Side-chain substitutions in a nanobody modelled against a KTSC domain-containing protein

The target was a KTSC domain-containing protein from Rhizobiaceae.

Target sequence: MHRIAVSSRLIAEIAYDPDRQHLDVTFQDGVVRELAQVPTKTVSGLLTATSPGSYYMTYIRKVFPRRDGTAASQSARTA

Starting nanobody (VHH), numbered sequentially along the chain: QVQLVESGGGLAQAGGSLRLSCAASGRTISDYNVAWFRQPPGKEREFVAAGIPDFGFTYYADSVKGRFTISRDNAKNTVYLQMNSLKPEDTAVYYCAAALRANLLNEAAYDYWGQGTQVTVSS

Predicted complex (target, then binder):
């Protein structure tokens, strides 16, 4: 799995495995989303978008199945 | 911090080829997202190509797609831009740029820049 720090106010880092099409998104608040069936083209779109955070919210969030059904709630620890 | 030096620019005829090199020093280039930008005469600097070697991803501006190829040689700490089928509109100062954090098309996201190399394509 390859890790890339991202220039974004929402997203801190992604990790992607192109062979398994697994995308993990780490947000600035420490929450991690673990996604499956994410095509390489979509990761390319995220990394080339003017706003990676807006791209994620529009084209990734709720589009691809999650591998970990509990990871979404960890943002509450920062509140 | 990384220092970048471009080379390989010069005069070419339309239809010809040039290979630009971006040699890095001070740090290992494999830690960085690297892109090529160009500034045509009298125009704003524009994105040309970027590569993410760990993913095998490459991205090209539509105007150069199919004609230009970005690559890197980590053993030589160097990134290349192979430019084929050159056109007069490819005339520009070409810059390589590096960043630790990815936002590949946005020049403001790149922290380190070379001094540029001139490419001139005559008809």
């Amino acid at each position: 799995m390859h890790r890339i720090a991202v220039s974004s106010r929402l997203i801190a880092e992604i990790a992607y495995d192109p062979d398994r099409q697994h995308l993990d998104v780490t947000f600035q608040d420490g929450v991690v989303r673990e996604l499956a069936q994410v095509p390489t083209k979509t990761v390319s779109g995220l990394l080339t978008a003017t706003s990676p955070g807006s791209y994620y919210m529009t084209y990734i969030r709720k589009v691809f199945p999650r591998r970990d059904g509990t990871a979404a709630s960890q943002s509450a620890r920062t509140a | 911090q990384v220092q970048l030096v471009e080379s390989g620019g010069g005069l070419a005829q339309a239809g010809g080829s040039l290979r630009l090199s971006c040699a890095a020093s001070g740090r290992t280039i494999s830690d960085y997202n690297v892109a090529w930008f160009r500034q045509p005469p009298g125009k704003e600097r524009e994105f040309v190509a970027a590569g993410i070697p760990d993913f095998g991803f490459t991205y090209y501006a539509d105007s150069v797609k199919g004609r230009f190829t970005i690559s890197r040689d980590n053993a030589k700490n160097t990134v290349y831009l192979q430019m084929n089928s050159l056109k007069p509109e490819d005339t520009a100062v070409y810059y390589c740029a590096a960043a630790l954090r990815a936002n590949l098309l946005n020049e403001a996201a790149y922290d380190y820049w070379g001094q540029g190399t001139q490419v001139t394509v005559s008809s």

All structures and binding outcomes were predicted in silico from a model of the interface, and none was measured.

1. Phe57Tyr, in the binder's CDR2, scored below the starting sequence. Phe57 had rested against target Tyr16, Thr40 and Val43, whereas the variant could not be placed reliably. The added hydroxyl may have been costly to bury in this largely nonpolar patch.

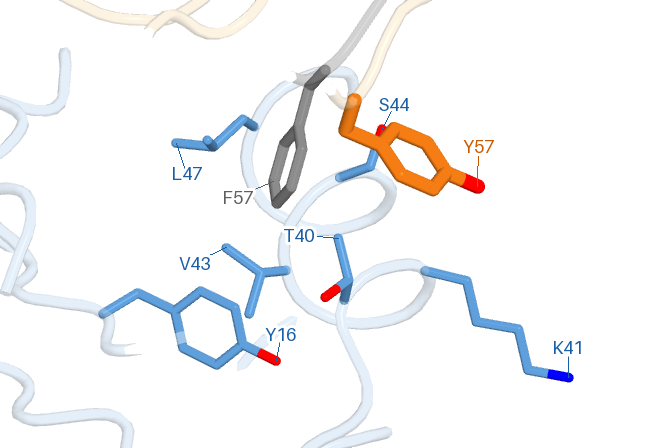
Phe57Tyr near target Tyr16, Thr40 and Val43, with the old side chain gray, the new one orange and target residues blue. Throughout, dashed lines are the polar contacts of just the one model drawn; the discussion ignores those that don't recur across predictions.

2. Thr28Ser in CDR1 and Arg101Leu in CDR3 together underperformed the parent sequence in silico. Thr28 had made no lasting contact, while Arg101 had lain along target Ala5, Val6 and Ser7. No dependable pose emerged, and the effects of the two substitutions could not be separated.

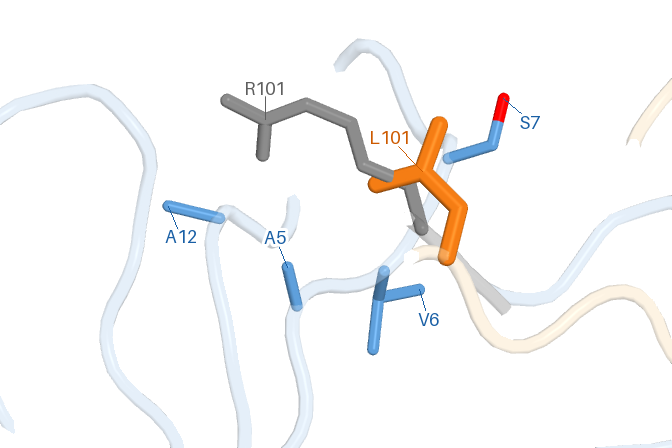
Arg101Leu beside target Ala5, Val6 and Ser7.

3. With Asp54Tyr in CDR2 and Arg101Met, predicted affinity was about unchanged, and the parent sequence was retained. Tyr54 kept the contact with target His2 and reached target Ile4, which binder Ile52 no longer touched. Met101 covered the same residues as arginine, suggesting that these contacts did not require a positive charge.

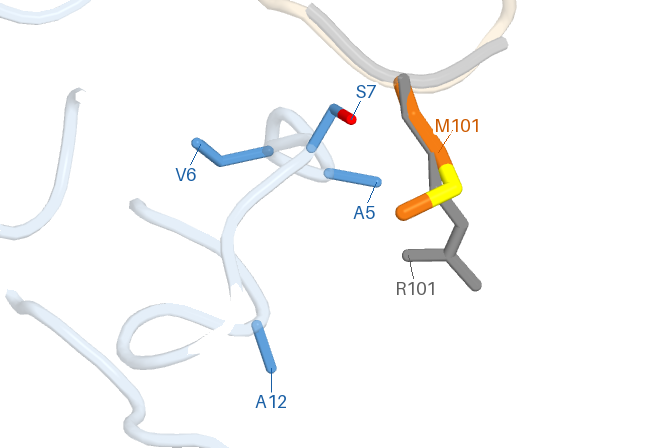
Arg101Met beside target Ala5, Val6 and Ser7.

4. The CDR2 pair Ile52Pro and Phe55Met was expected to hurt binding. Ile52 had contacted target Ile4 and Leu47, and Phe55 target His2, Ile4 and Tyr16, but the variant's placement was uncertain. Proline may have distorted the loop, or methionine may have replaced the flat aromatic ring poorly.

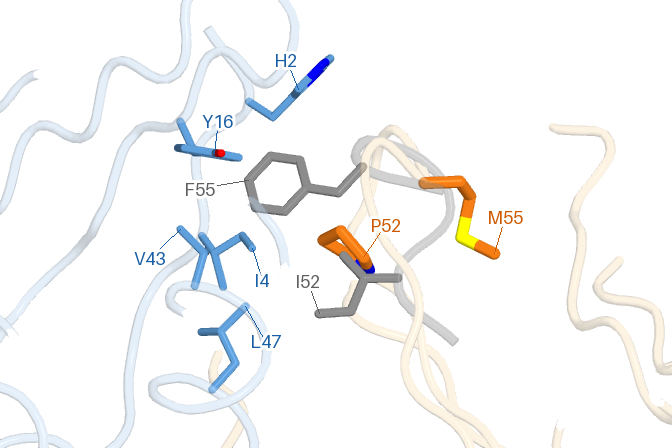
Ile52Pro and Phe55Met among target His2, Ile4, Tyr16 and Leu47.

5. Asp54Val with Arg101Leu scored far above the parent sequence, and both were carried forward. Val54 touched target Ile4 as well as His2, plausibly because a small hydrophobic group suited this strand better than a carboxylate. Leu101 retained target Ala5 and Ser7 but not Val6, and binder Phe57 lost target Val43. Arg101Leu had also appeared in the lower-scoring design 2, which pointed toward Val54 or the combination, although neither substitution was tested alone.

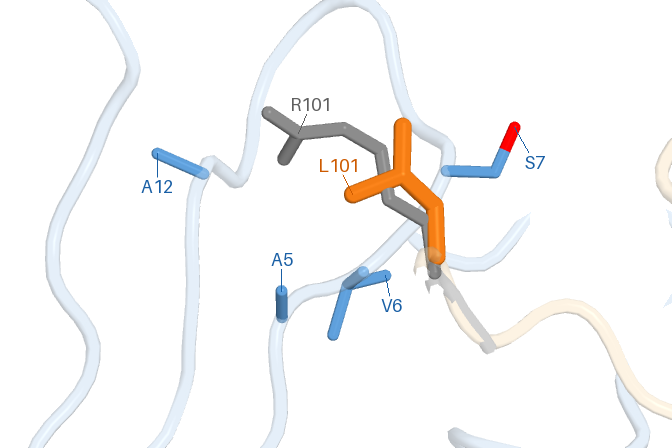
Arg101Leu with target Ala5, Val6, Ser7 and Ala12.

6. Pro53Arg and Phe57Trp in CDR2, with Leu100Gly in CDR3, increased predicted affinity and gave the new parent sequence. Where proline had made no stable contact, Arg53 hydrogen-bonded to the backbone of target Arg3. Phe57 had by now only grazed target Leu47, whereas the larger indole spanned target Tyr16, Thr40, Val43 and Leu47. Binder Ile52 also regained target Leu47, and Gly100, like leucine, merely brushed target Ala5. The contacts suggested a CDR2 contribution, but no substitution was isolated.

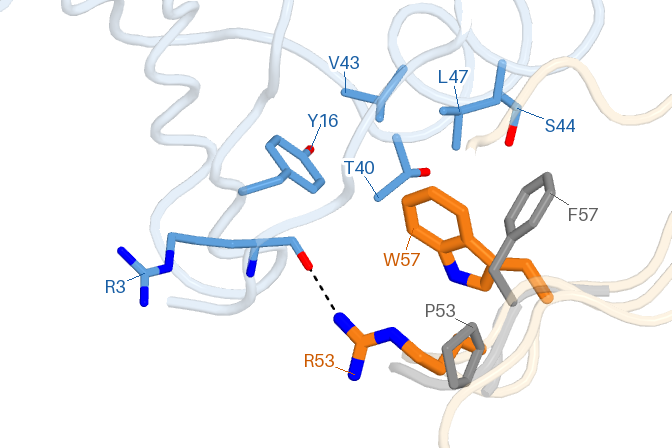
Pro53Arg and Phe57Trp with target Arg3, Tyr16, Thr40, Val43 and Leu47.

7. Trp57Asn greatly underperformed the parent sequence in silico. With the indole removed, no reliable complex was obtained. A short polar amide probably could not bridge target Tyr16 and the helix bearing Thr40, Val43 and Leu47.

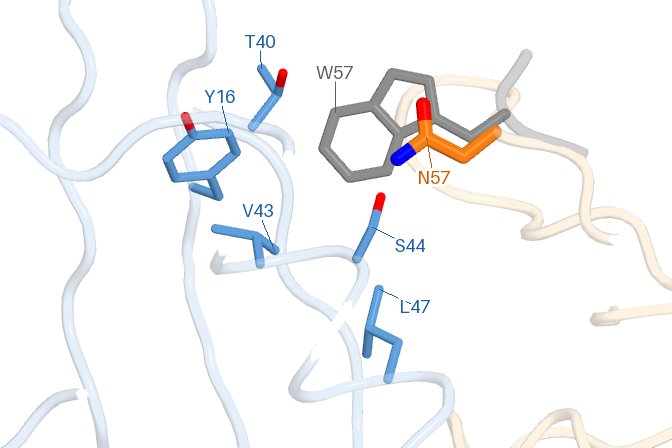
Trp57Asn, overlaid on the parent pose, near target Tyr16, Thr40, Val43 and Leu47.

8. Predicted affinity fell sharply with the CDR3 substitutions Ala102Phe and Leu105Gln. Ala102 had formed main-chain hydrogen bonds with target Ala5 and Ser7, and Leu105 had leaned on target Thr48. The variant had no well-defined pose, perhaps because a phenyl ring crowded the paired backbones or glutamine weakened the nonpolar contact.

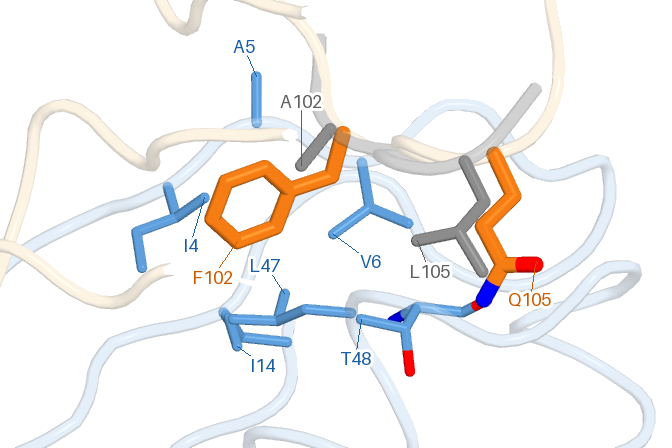
Ala102Phe and Leu105Gln near target Ala5, Val6, Leu47 and Thr48.

9. A design combining Phe55His with Asn103Ser in CDR3 scored far below the parent sequence. Phe55 had sat among target His2, Ile4, Tyr16 and Pro18, and Asn103 against target Pro52. The binding mode became uncertain, which could have reflected either the more polar ring or the shorter CDR3 side chain.

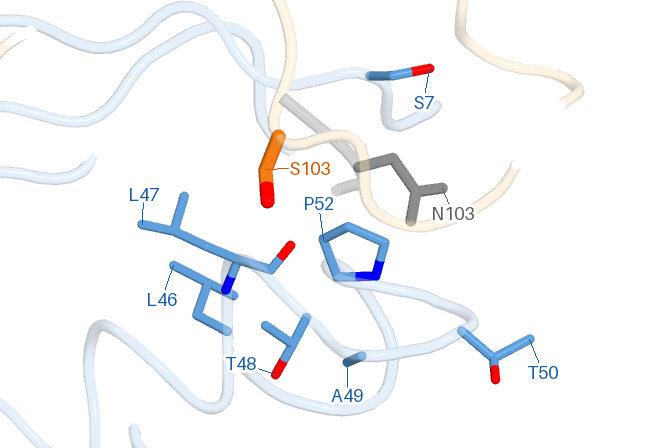
Asn103Ser, overlaid on the parent pose, near target Thr50 and Pro52.

10. Trp57Asn, Tyr59Gln and Gly100Met were together expected to hurt binding severely. In CDR2, Tyr59 had hydrogen-bonded to target Ser44 and lain against both it and Thr48, so the design removed both aromatic residues facing the target helix. It could not be positioned with confidence. Trp57Asn alone had already caused a large drop, leaving the roles of the other substitutions unresolved.

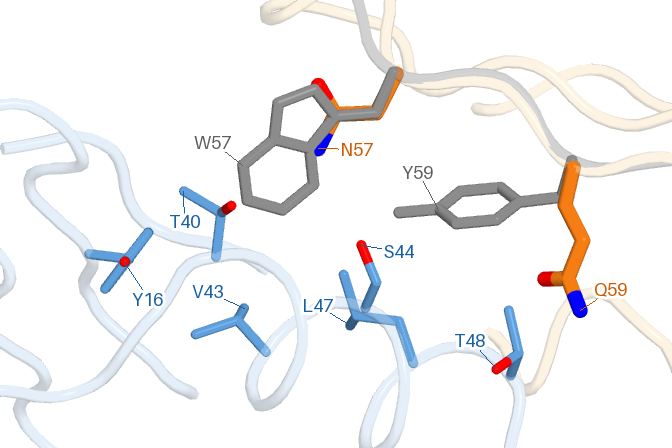
Trp57Asn and Tyr59Gln, overlaid on the parent pose, near target Tyr16, Ser44 and Thr48.

11. Leu101Phe, Leu104Ile and Leu105Thr, all in CDR3, underperformed by a wide margin in silico. Leu101 had met target Ala5 and Ser7, Leu104 had engaged target Leu47 through packing and a main-chain hydrogen bond, and Leu105 had met target Thr48. No trustworthy pose remained. Added bulk at 101 or branching close to the backbone at 104 and 105 may have disturbed the loop.

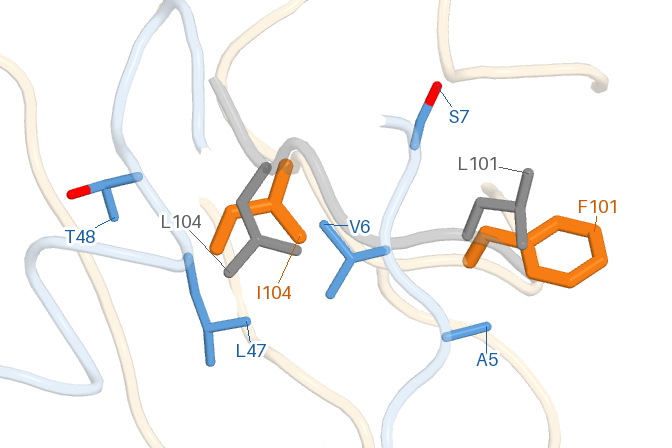
Leu101Phe and Leu104Ile with target Ala5, Ser7, Leu47 and Thr48.

12. The reversion Trp57Phe greatly decreased predicted affinity. Although phenylalanine had supported a pose in the starting sequence, it gave no dependable one here. This single substitution showed that the modelled interface now relied on tryptophan, probably for its broader coverage of target Tyr16 and the adjacent helix.

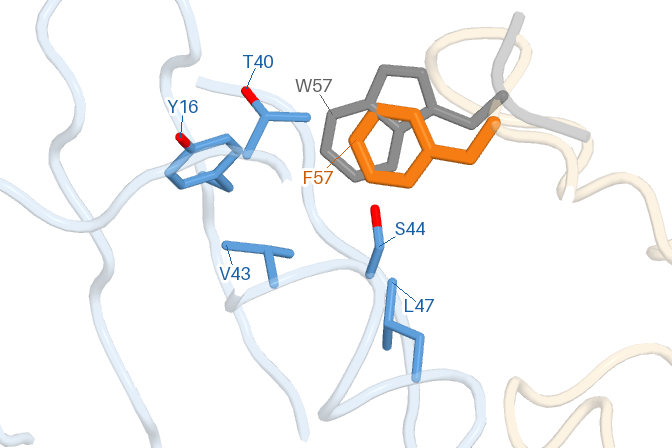
Trp57Phe facing target Tyr16, Thr40, Val43 and Leu47.

13. Leu101Ala with Asn103Tyr scored far below the parent sequence. Ala101 touched target Ala5, Val6 and Ser7, while Tyr103 kept target Pro52, added Ser7 and Thr50, and hydrogen-bonded to the Thr50 backbone. However, binder Ile52 and Leu104 both lost their packing against target Leu47. The local gains may therefore have come at the expense of more valuable hydrophobic contacts.

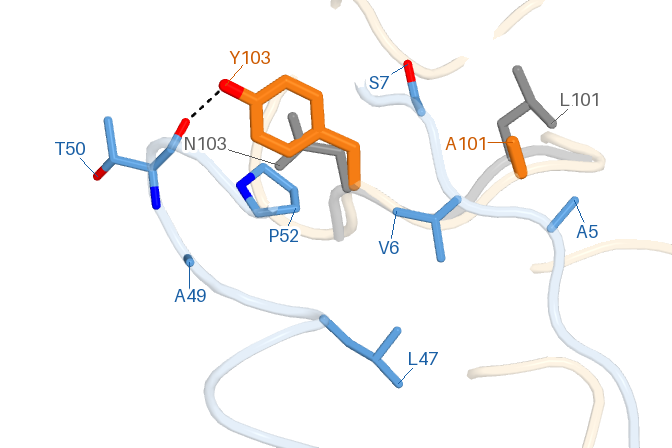
Leu101Ala and Asn103Tyr with target Ala5, Ser7, Leu47, Thr50 and Pro52.

14. A large decrease in predicted affinity followed Val54Ile, Tyr59Arg and Leu101Asn. The original residues had contacted target His2 and Ile4, Ser44 and Thr48, and Ala5 and Ser7, respectively. Without a credible pose, the effects of extra bulk at 54, charge at 59 and polarity at 101 could not be distinguished.

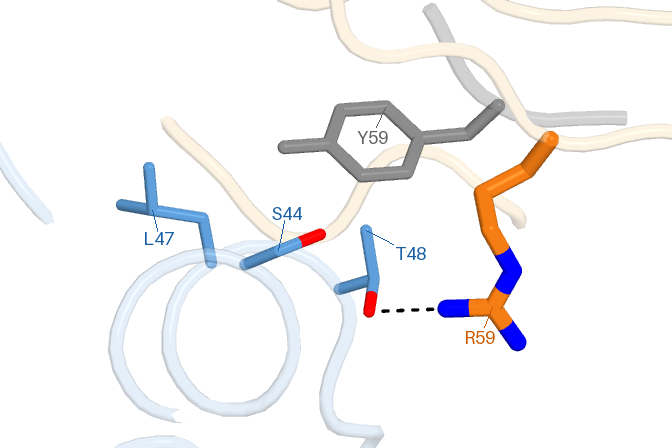
Tyr59Arg beside target Ser44, Leu47 and Thr48.

15. Ala102Met alone was expected to hurt binding greatly, and its complex was poorly defined. The main-chain hydrogen bonds of Ala102 to target Ala5 and Ser7 had held it close to the target, probably leaving little room for a long side chain. The same inference fitted phenylalanine in design 8.

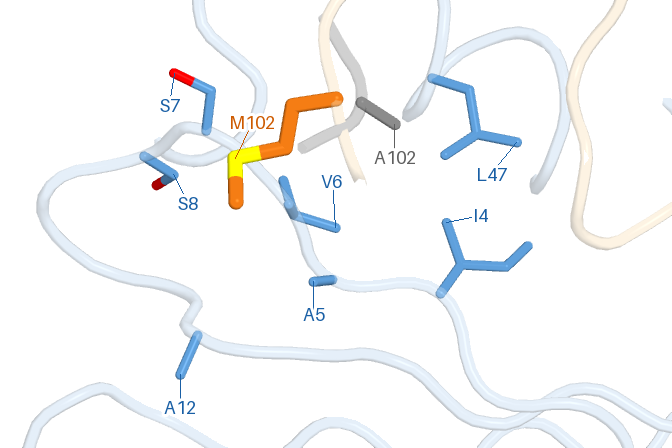
Ala102Met, overlaid on the parent pose, near target Ala5, Val6 and Ser7.

16. Arg53Ser with Leu104Ile fell far below the parent sequence in silico. Both original residues had hydrogen-bonded to the target backbone, at Arg3 and Leu47 respectively, and the variant found no convincing placement. Serine may have lacked the reach of arginine, or isoleucine may have shifted the CDR3 main chain.

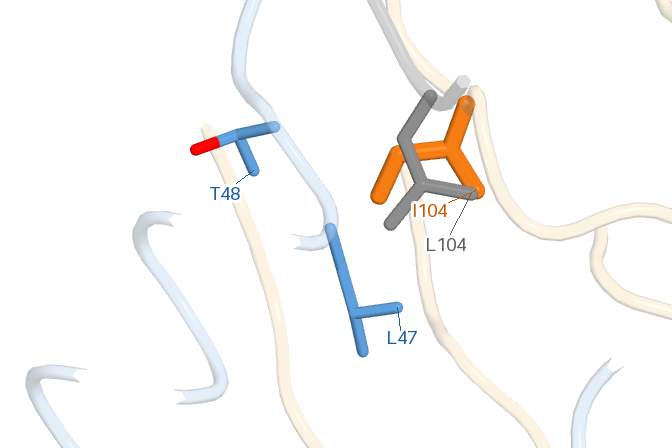
Leu104Ile next to target Leu47 and Thr48.

17. Arg53Lys and Val54Leu strongly decreased predicted affinity. Charge and hydrophobicity were conserved, yet the pose became unreliable. The fit against the target strand at His2, Arg3 and Ile4 thus appeared to depend on side-chain shape at one or both positions.

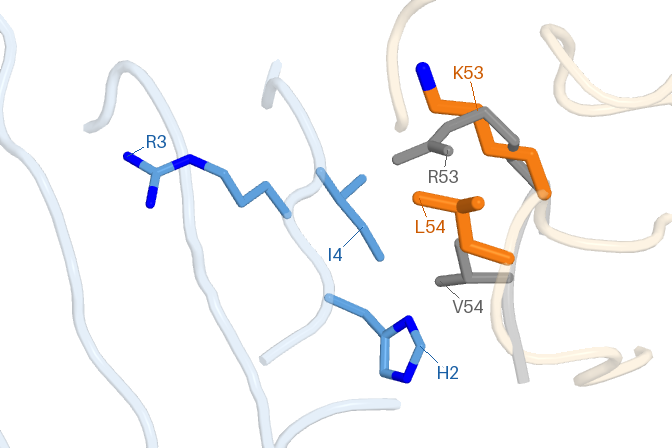
Arg53Lys and Val54Leu along target His2, Arg3 and Ile4.

18. The pairing of Arg53Asp and Phe55Trp also scored far below the parent sequence, with no secure pose. An aspartate side chain could not donate a hydrogen bond to the backbone of target Arg3, and tryptophan may have been too large for the site among target His2, Ile4, Tyr16 and Pro18. Either could have accounted for the loss.

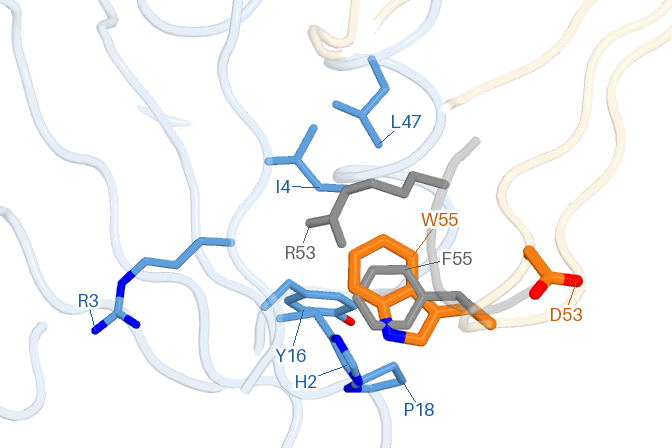
Arg53Asp and Phe55Trp near target His2, Arg3, Ile4, Tyr16 and Pro18.

19. Ala109Val, in CDR3, outperformed the parent sequence in silico and was retained. Alanine had made no persistent contact, and valine only grazed target Ser7. Elsewhere, binder Leu101 gained target Val6, and binder Asn103 formed a hydrogen bond to the backbone of target Thr50. The benefit was therefore plausibly indirect, arising from better seating of the loop.

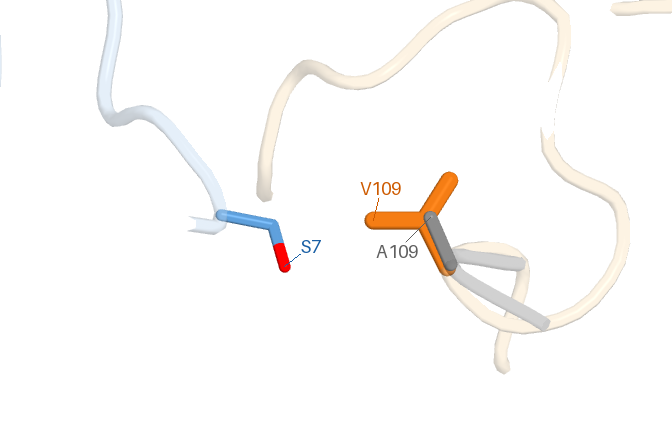
Ala109Val near target Ser7.

Design 19 was the best overall, scoring far above the starting sequence with a confidently predicted interface. It carried Pro53Arg, Asp54Val, Phe57Trp, Leu100Gly, Arg101Leu and Ala109Val.

Final sequence: QVQLVESGGGLAQAGGSLRLSCAASGRTISDYNVAWFRQPPGKEREFVAAGIRVFGWTYYADSVKGRFTISRDNAKNTVYLQMNSLKPEDTAVYYCAAAGLANLLNEAVYDYWGQGTQVTVSS

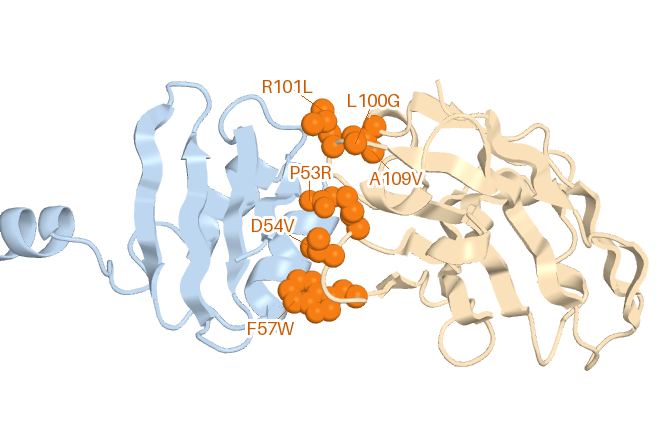
The final complex, with the target pale blue, the binder pale orange and side chains that differ from the start as orange spheres.

Against this target, the predictions favored a largely hydrophobic CDR2 spanning the strands and helix. Binder Ile52, Val54 and Phe55 gathered around target Ile4, and Arg53 reached the backbone of target Arg3. The clearest preference was for tryptophan at 57, covering target Tyr16, Thr40, Val43 and Leu47, while binder Tyr59 supplied a ring and a hydrogen bond at target Ser44.

In CDR3, the predictions favored a small Ala102 paired with the target backbone, Asn103 bonded to target Thr50, and valine at 109 on the edge of the interface. Leucines at 101, 104 and 105 provided packing, although these positions were varied only in combination. Smaller or more polar residues at 57 and bulk at 102 were disfavored, as were, less certainly, substitutions that gained peripheral contacts while loosening the packing around target Leu47.